Researcher: The target is 6,7-dimethyl-8-ribityllumazine synthase from Actinomycetota: MKKPKYESLRVGIVCSRFNEFVVNALLDGAKRGLTKHGVREKNVEVFWVPGAFEIPVMARLMAVSQKYDAIVALGAVIRGETAHFEYVAGPCAEGIMQVQLETLIPIGFGVLTVENVEQAAARSRPDDTNKGFEAAEVALEMVATMRRWK

The starting design is a 72-residue minibinder: MSKEELLRESLRAYRAVMREAPDSRALRSDARYVLVMAKESDGTPEALQAVERALRRLKRKFAEYRRRKRAQ

A model of the two together, with the target as the first chain:
Amino acid sequence: MKKPKYESLRVGIVCSRFNEFVVNALLDGAKRGLTKHGVREKNVEVFWVPGAFEIPVMARLMAVSQKYDAIVALGAVIRGETAHFEYVAGPCAEGIMQVQLETLIPIGFGVLTVENVEQAAARSRPDDTNKGFEAAEVALEMVATMRRWK
Amino acid sequence: MSKEELLRESLRAYRAVMREAPDSRALRSDARYVLVMAKESDGTPEALQAVERALRRLKRKFAEYRRRKRAQ
Repeated sequence: MKKPKYESLRVGIVCSRFNEFVVNALLDGAKRGLTKHGVREKNVEVFWVPGAFEIPVMARLMAVSQKYDAIVALGAVIRGETAHFEYVAGPCAEGIMQVQLETLIPIGFGVLTVENVEQAAARSRPDDTNKGFEAAEVALEMVATMRRWK
Repeated sequence: MSKEELLRESLRAYRAVMREAPDSRALRSDARYVLVMAKESDGTPEALQAVERALRRLKRKFAEYRRRKRAQ
């Protein structure tokens, strides 16, 4: 009998509201990726923050809480729509990297940094190429990898 | 709804947003995204349902914008 690999995993998802239609599509993708690998819906918790700049602090709160085995970070930073593209995209990615290193809680990175809405749409399709779907799969793989090392 | 119907409805909603809400960057961006989703849909039931949900959400957001504008 084959058991679902991740059925007991608890996953936290942090979403930024900026470009919310894109982020909702990424969230749908992430949920599909988690469900595909056996994560139960009741074990997935979603939090919304104003923008990508707030993702790292929320991810840190979630990681140190010890409530989650993995985290997925979802957002969309579109150059043509934000005056502070460089000040948001880079610090968001660096902050998430730092949280992973400091807490050893894996964080799937699904924060888009794109030039326009068309690029955002291409990366948030309702299929397995969705960057939220891929971020969820990466987070789960890292849980398995890190557990093997412990 | 068929892909062609969703595309037609998405374009209609996009045009209405551009005409009636030029001051709302958020609505313009949302309408553009929905139109691109409809254009790029591969026609599978899952893809069409995603477009339908996004289009309904856009129409609700636009309706709320219109109500606030009329109240001013």

Where does it sit?

Modeller: Its second and third helices face a mostly helical site, including target F21, V22, V117, E118 and A121, with loop residues E81 and S124 to D127. All structures and outcomes here are predictions, unchecked by experiment. Each trial is compared with the baseline, the best design so far.

Researcher: Is predicted binding gained or reduced with binder mutations Y to R at position 33, E to D at 40 and L to N at 58?

Modeller: Greatly reduced. On helix 2, Y33 lies against target F21, V22, V117 and A121 and hydrogen-bonds to S124, while E40 pairs with R125. On helix 3, L58 meets target F21. The variant has no reliable placement, so its contacts are unknown.

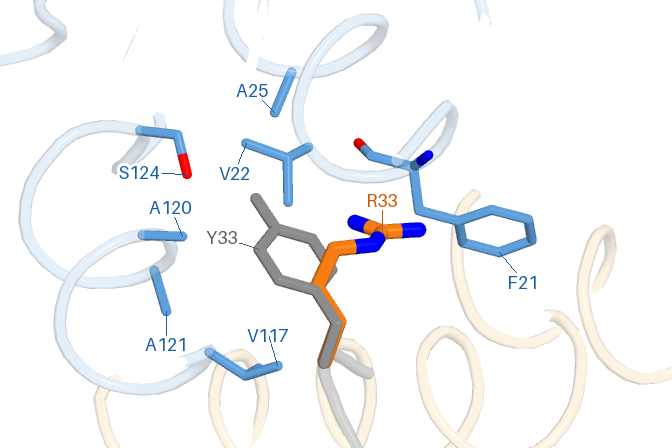
Y to R at position 33, overlaid on the earlier pose near target F21, V117 and S124, with the old side chain gray, the new orange and target residues blue. Only one of the repeated predictions is pictured each time, with dashes for its possible hydrogen bonds; the text counts only contacts that most of the models share.

Researcher: What would you expect from Y to R at position 33 alone?

Modeller: Expect far weaker binding, again with no dependable pose. This mutation suffices, probably because it puts a charge on a hydrophobic patch.

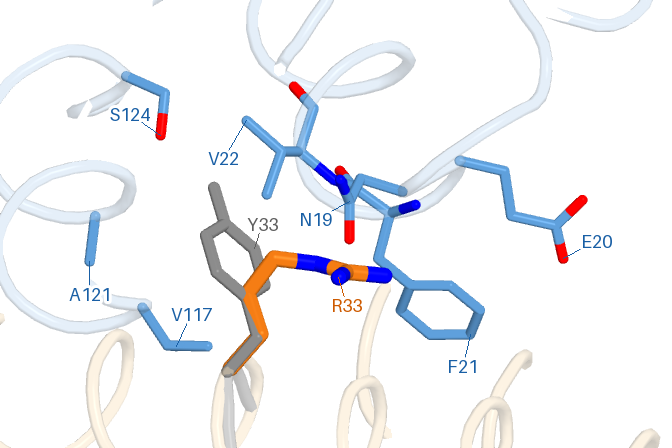
Y to R at position 33, overlaid on the earlier pose near target F21, V22 and A121.

Researcher: With A to R at position 47 and L to K at 58, would predicted binding suffer?

Modeller: Yes, badly. On helix 3, A47 grazes target P126 and L58 rests against F21. The variant's pose is uncertain. Either new charge may be unwelcome beside these nonpolar residues.

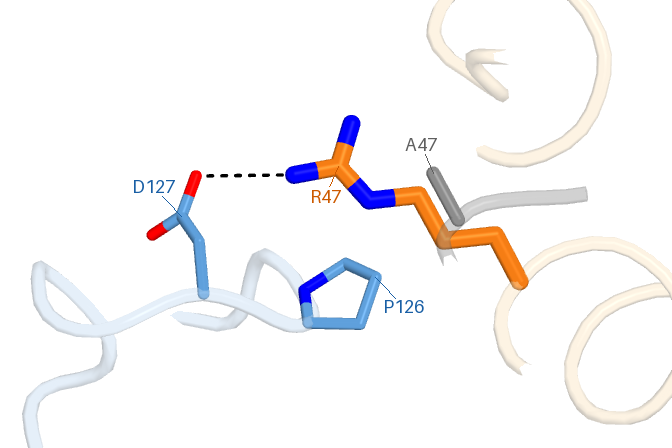
A to R at position 47, near target P126 and D127.

Researcher: Is affinity likely gained or lost with R to Y at position 32, A to I at 50 and A to I at 54?

Modeller: Likely neither. On helix 2, Y32 still touches target V117 and trades a salt bridge to E118 for a hydrogen bond and packing. On helix 3, I50 keeps the contact with target P126, and I54 meets F21 more fully. The starting design remains the baseline.

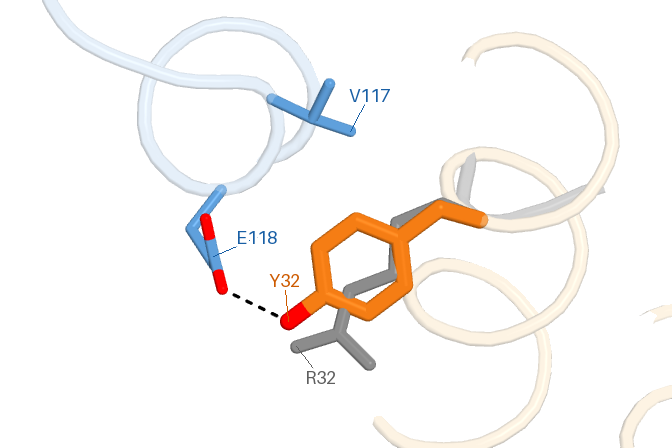
R to Y at position 32, beside target V117 and E118.

Researcher: Is predicted binding gained or reduced with S to T at position 29, Y to F at 33 and E to L at 40?

Modeller: Gained, and all three helix 2 mutations enter the baseline. T29 keeps the hydrogen bond to target E81 and adds packing. F33 loses the bond to target S124 but extends its hydrophobic contacts to A25. L40 exchanges the salt bridge with target R125 for a backbone hydrogen bond and touches A121. Better nonpolar coverage may explain it, though no mutation is isolated.

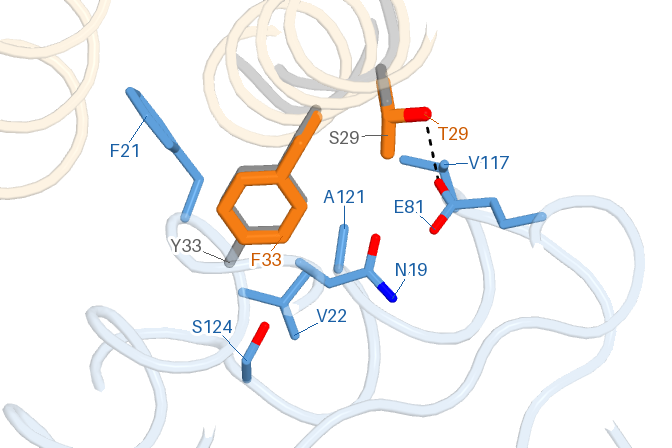
Y to F at position 33 and S to T at 29, near target F21, V22, E81 and V117.

Researcher: What would you expect from D to V at position 30 and R to T at 57?

Modeller: Expect much weaker binding. On helix 2, V30 still meets target F21 and removes a like charge near E20. But on helix 3, R57 lies against target F21 and N24, whereas T57 only brushes E20 and N24. Binder V34 also leaves F21, so thinner coverage of that ring may contribute.

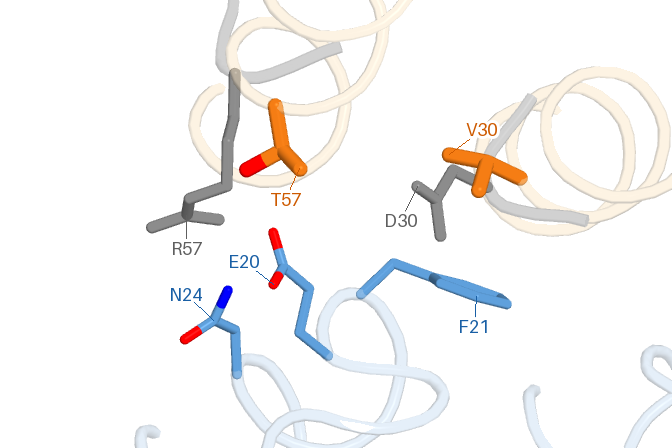
R to T at position 57 and D to V at 30, near target E20, F21 and N24.

Researcher: With R to L at position 32, would predicted binding suffer?

Modeller: Yes, severely. Leucine still reaches target V117 but cannot form the salt bridge with E118. A polar partner for that glutamate seems valuable in this baseline.

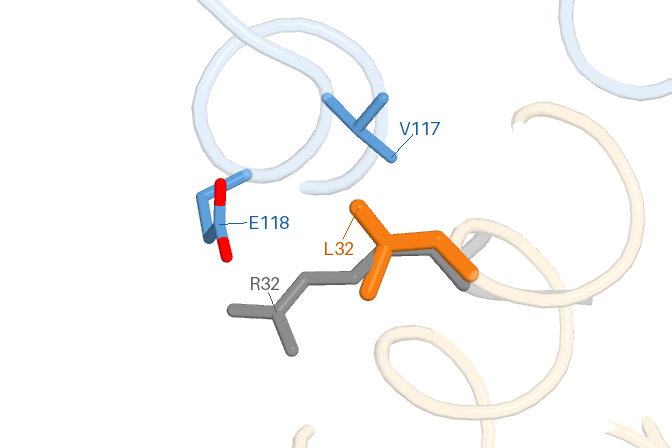
R to L at position 32, beside target V117 and E118.

Researcher: Is affinity likely gained or lost with R to W at position 25 and R to E at 57?

Modeller: Likely lost, by a wide margin. On helix 2, W25 touches target E81 as arginine does, while E57 retains target F21 but loses N24. Removing two positive charges near an acidic rim could be costly, though the contacts don't settle it.

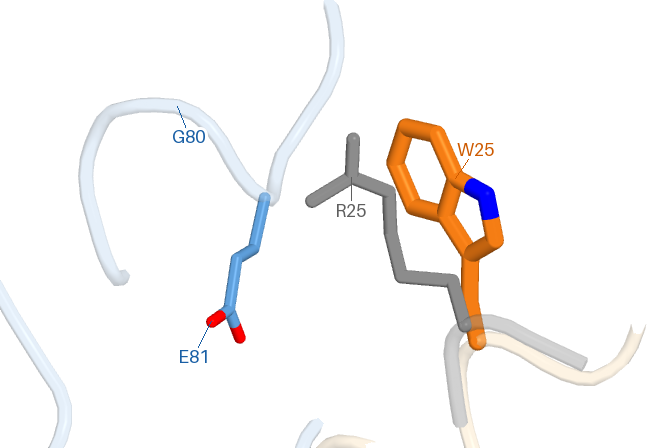
R to W at position 25, near target G80 and E81.

Researcher: Is predicted binding gained or reduced with D to E at position 30, F to M at 33 and L to V at 58?

Modeller: Sharply reduced, with no trustworthy pose. All three baseline residues touch target F21, so reshaping them together may spoil the fit around it.

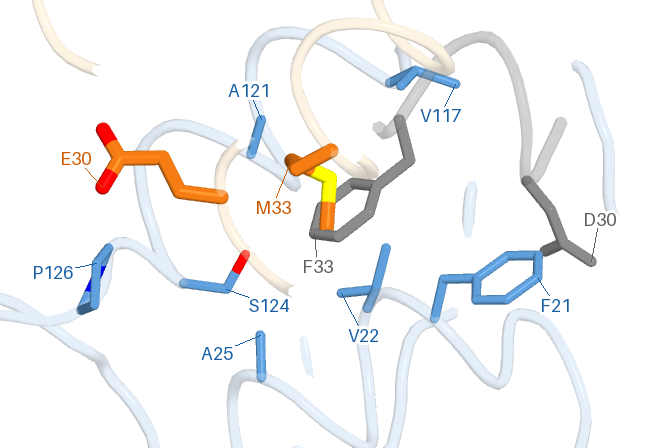
F to M at position 33 and D to E at 30, near target F21, V22 and V117.

Researcher: What would you expect from E to R at position 46?

Modeller: Expect stronger binding, and R46 joins the baseline. On helix 3, E46 only skims target P126, whereas arginine lies against both P126 and the target's R32. The added packing may outweigh having two positive charges close together.

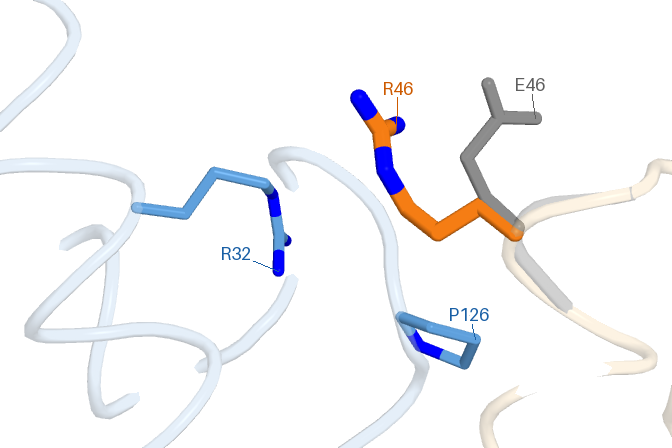
E to R at position 46, beside target R32 and P126.

Researcher: With V to K at position 36, would predicted binding suffer?

Modeller: Yes. On helix 2, lysine touches target E118 and A121 just as valine does, but binder R32 loses its salt bridge to E118. The longer, positive neighbour may disturb that pair.

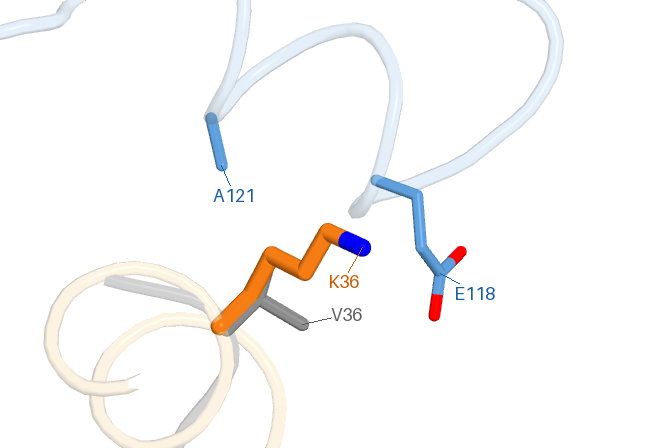
V to K at position 36, beside target E118 and A121.

Researcher: Is affinity likely gained or lost with R to W at position 46?

Modeller: Likely neither, so R46 stays. Tryptophan keeps target R32 and P126, adds G29, D127 and F133, and hydrogen-bonds to D28. Binder D42, however, comes near target D127, a like charge that might offset the wider contact.

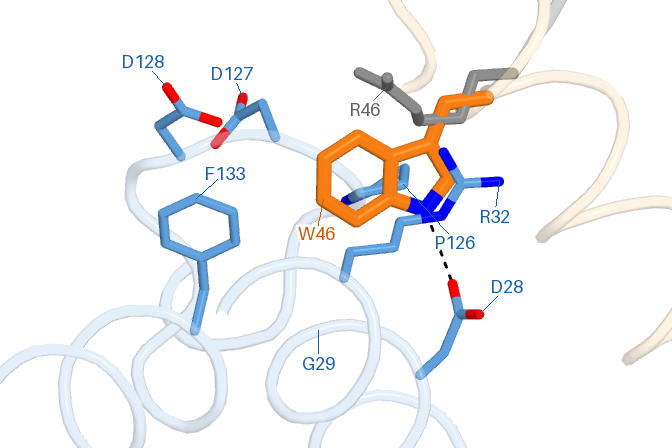
R to W at position 46, near target D28, R32, P126 and F133.

Researcher: Is predicted binding gained or reduced with R to K at position 25, F to W at 33 and K to A at 61?

Modeller: Heavily reduced. K25 lets go of target E81, and A61 on helix 3 loses light contacts with target E20 and F21. W33 meets the same residues as phenylalanine, but binder L40 parts from target A121 and R125. The larger ring may shift the helix, though the cause isn't isolated.

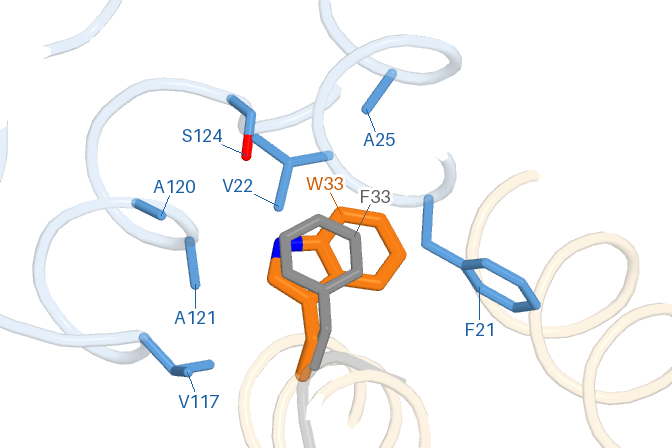
F to W at position 33, among target F21, V22, A25, V117 and A121.

Researcher: What would you expect from T to R at position 29?

Modeller: Expect roughly unchanged binding, so T29 stays. Arginine replaces the hydrogen bond to target E81 with a salt bridge and also bonds to N19. These additions bring no evident benefit, and the contacts don't show why.

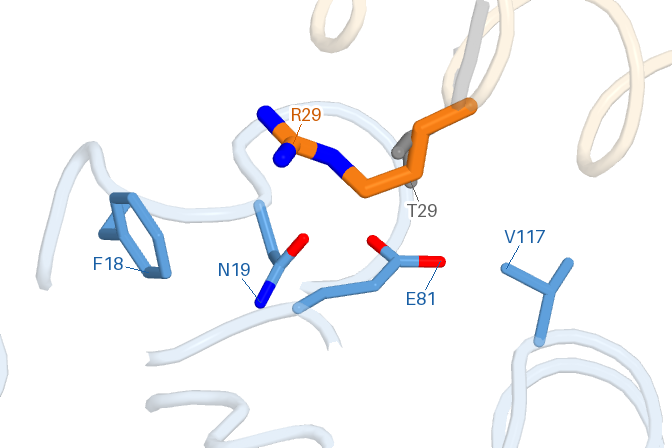
T to R at position 29, near target N19 and E81.

Researcher: With R to L at position 32, A to M at 54 and R to E at 60, would predicted binding suffer?

Modeller: No, it holds steady, and the baseline stands. L32 again loses the salt bridge to target E118. On helix 3, M54 grazes target F21 and A25, and neither residue at 60 makes lasting contact. Binder M37 gains target A121. The accompanying mutations, or the R46 now present, may compensate for L32.

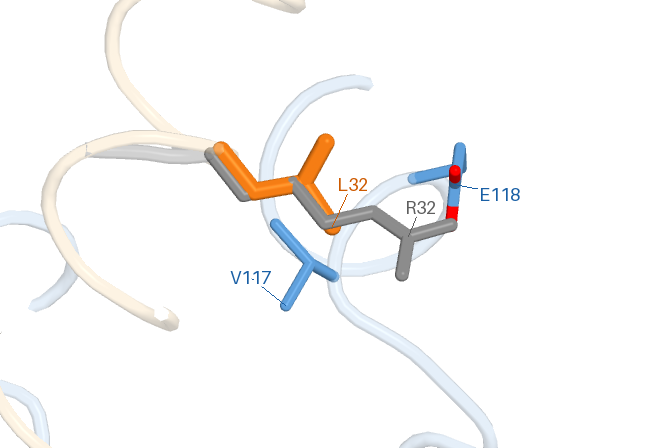
R to L at position 32, beside target V117 and E118.

Researcher: Is affinity likely gained or lost with V to A at position 36 and A to M at 54?

Modeller: Likely gained, and both enter the baseline. A36 keeps target E118 but gives up A121, which binder M37 now reaches. L40 adds target A122 while losing its backbone bond to R125, and M54 lightly touches F21 and A25. A smaller residue at 36 may let helix 2 settle differently, but the credit can't be divided.

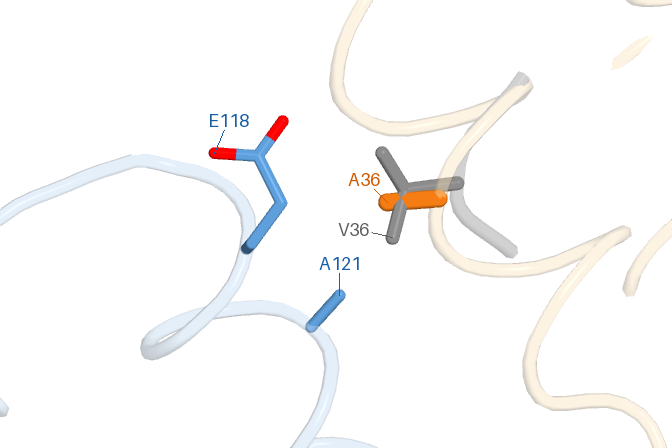
V to A at position 36, beside target E118 and A121.

Researcher: Is predicted binding gained or reduced with F to V at position 33 and K to W at 61?

Modeller: Greatly reduced. V33 retains target V22 and V117 but loses F21, A25 and A121, probably being too short to span them. W61 touches target F21 but gives up lysine's salt bridge with E20. Either loss could matter.

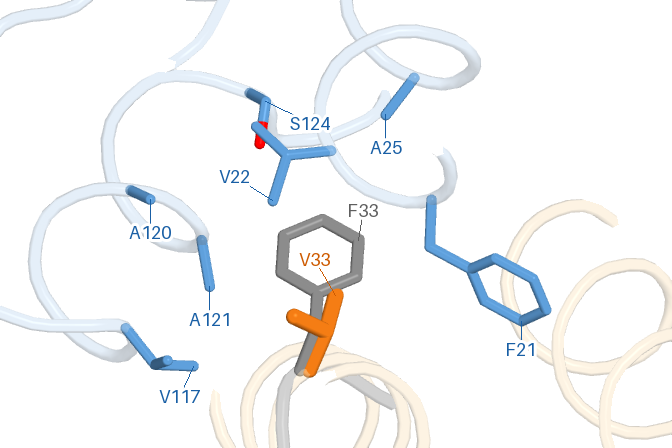
F to V at position 33, among target F21, V22, A25, V117 and A121.

Researcher: Which design is best overall?

Modeller: The one carrying T29, F33, A36, L40, R46 and M54. Its modelled interface is confident, and it is predicted to bind far better than the start: MSKEELLRESLRAYRAVMREAPDSRALRTDARFVLAMAKLSDGTPRALQAVERMLRRLKRKFAEYRRRKRAQ

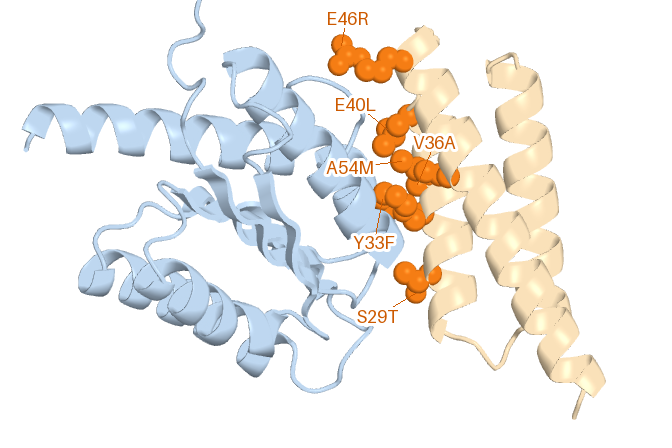
The final complex, with the target pale blue, the binder pale orange and side chains that differ from the start as orange spheres.

Researcher: What does this target want from a binder?

Modeller: The predictions favor phenylalanine at binder position 33, spanning target F21, V22, A25, V117 and A121. Binder D30, V34, R57 and L58 complete the packing around F21, while hydrophobic M37 and L40 cover A121 and A122. At the rim, they favor threonine or arginine at 29 for target E81, arginine or tryptophan at 46 against P126, and a small residue at 36. Binder R32 and K61 pair with target E118 and E20, though R32 is replaceable in some combinations.

The predictions argue against arginine at 33, lysine at 36 and leucine at 32 as a lone change. Methionine, tryptophan or valine at 33, and replacements at 25, 30, 57, 58 or 61, also fare poorly, but appear only alongside other mutations, so those warnings are less certain.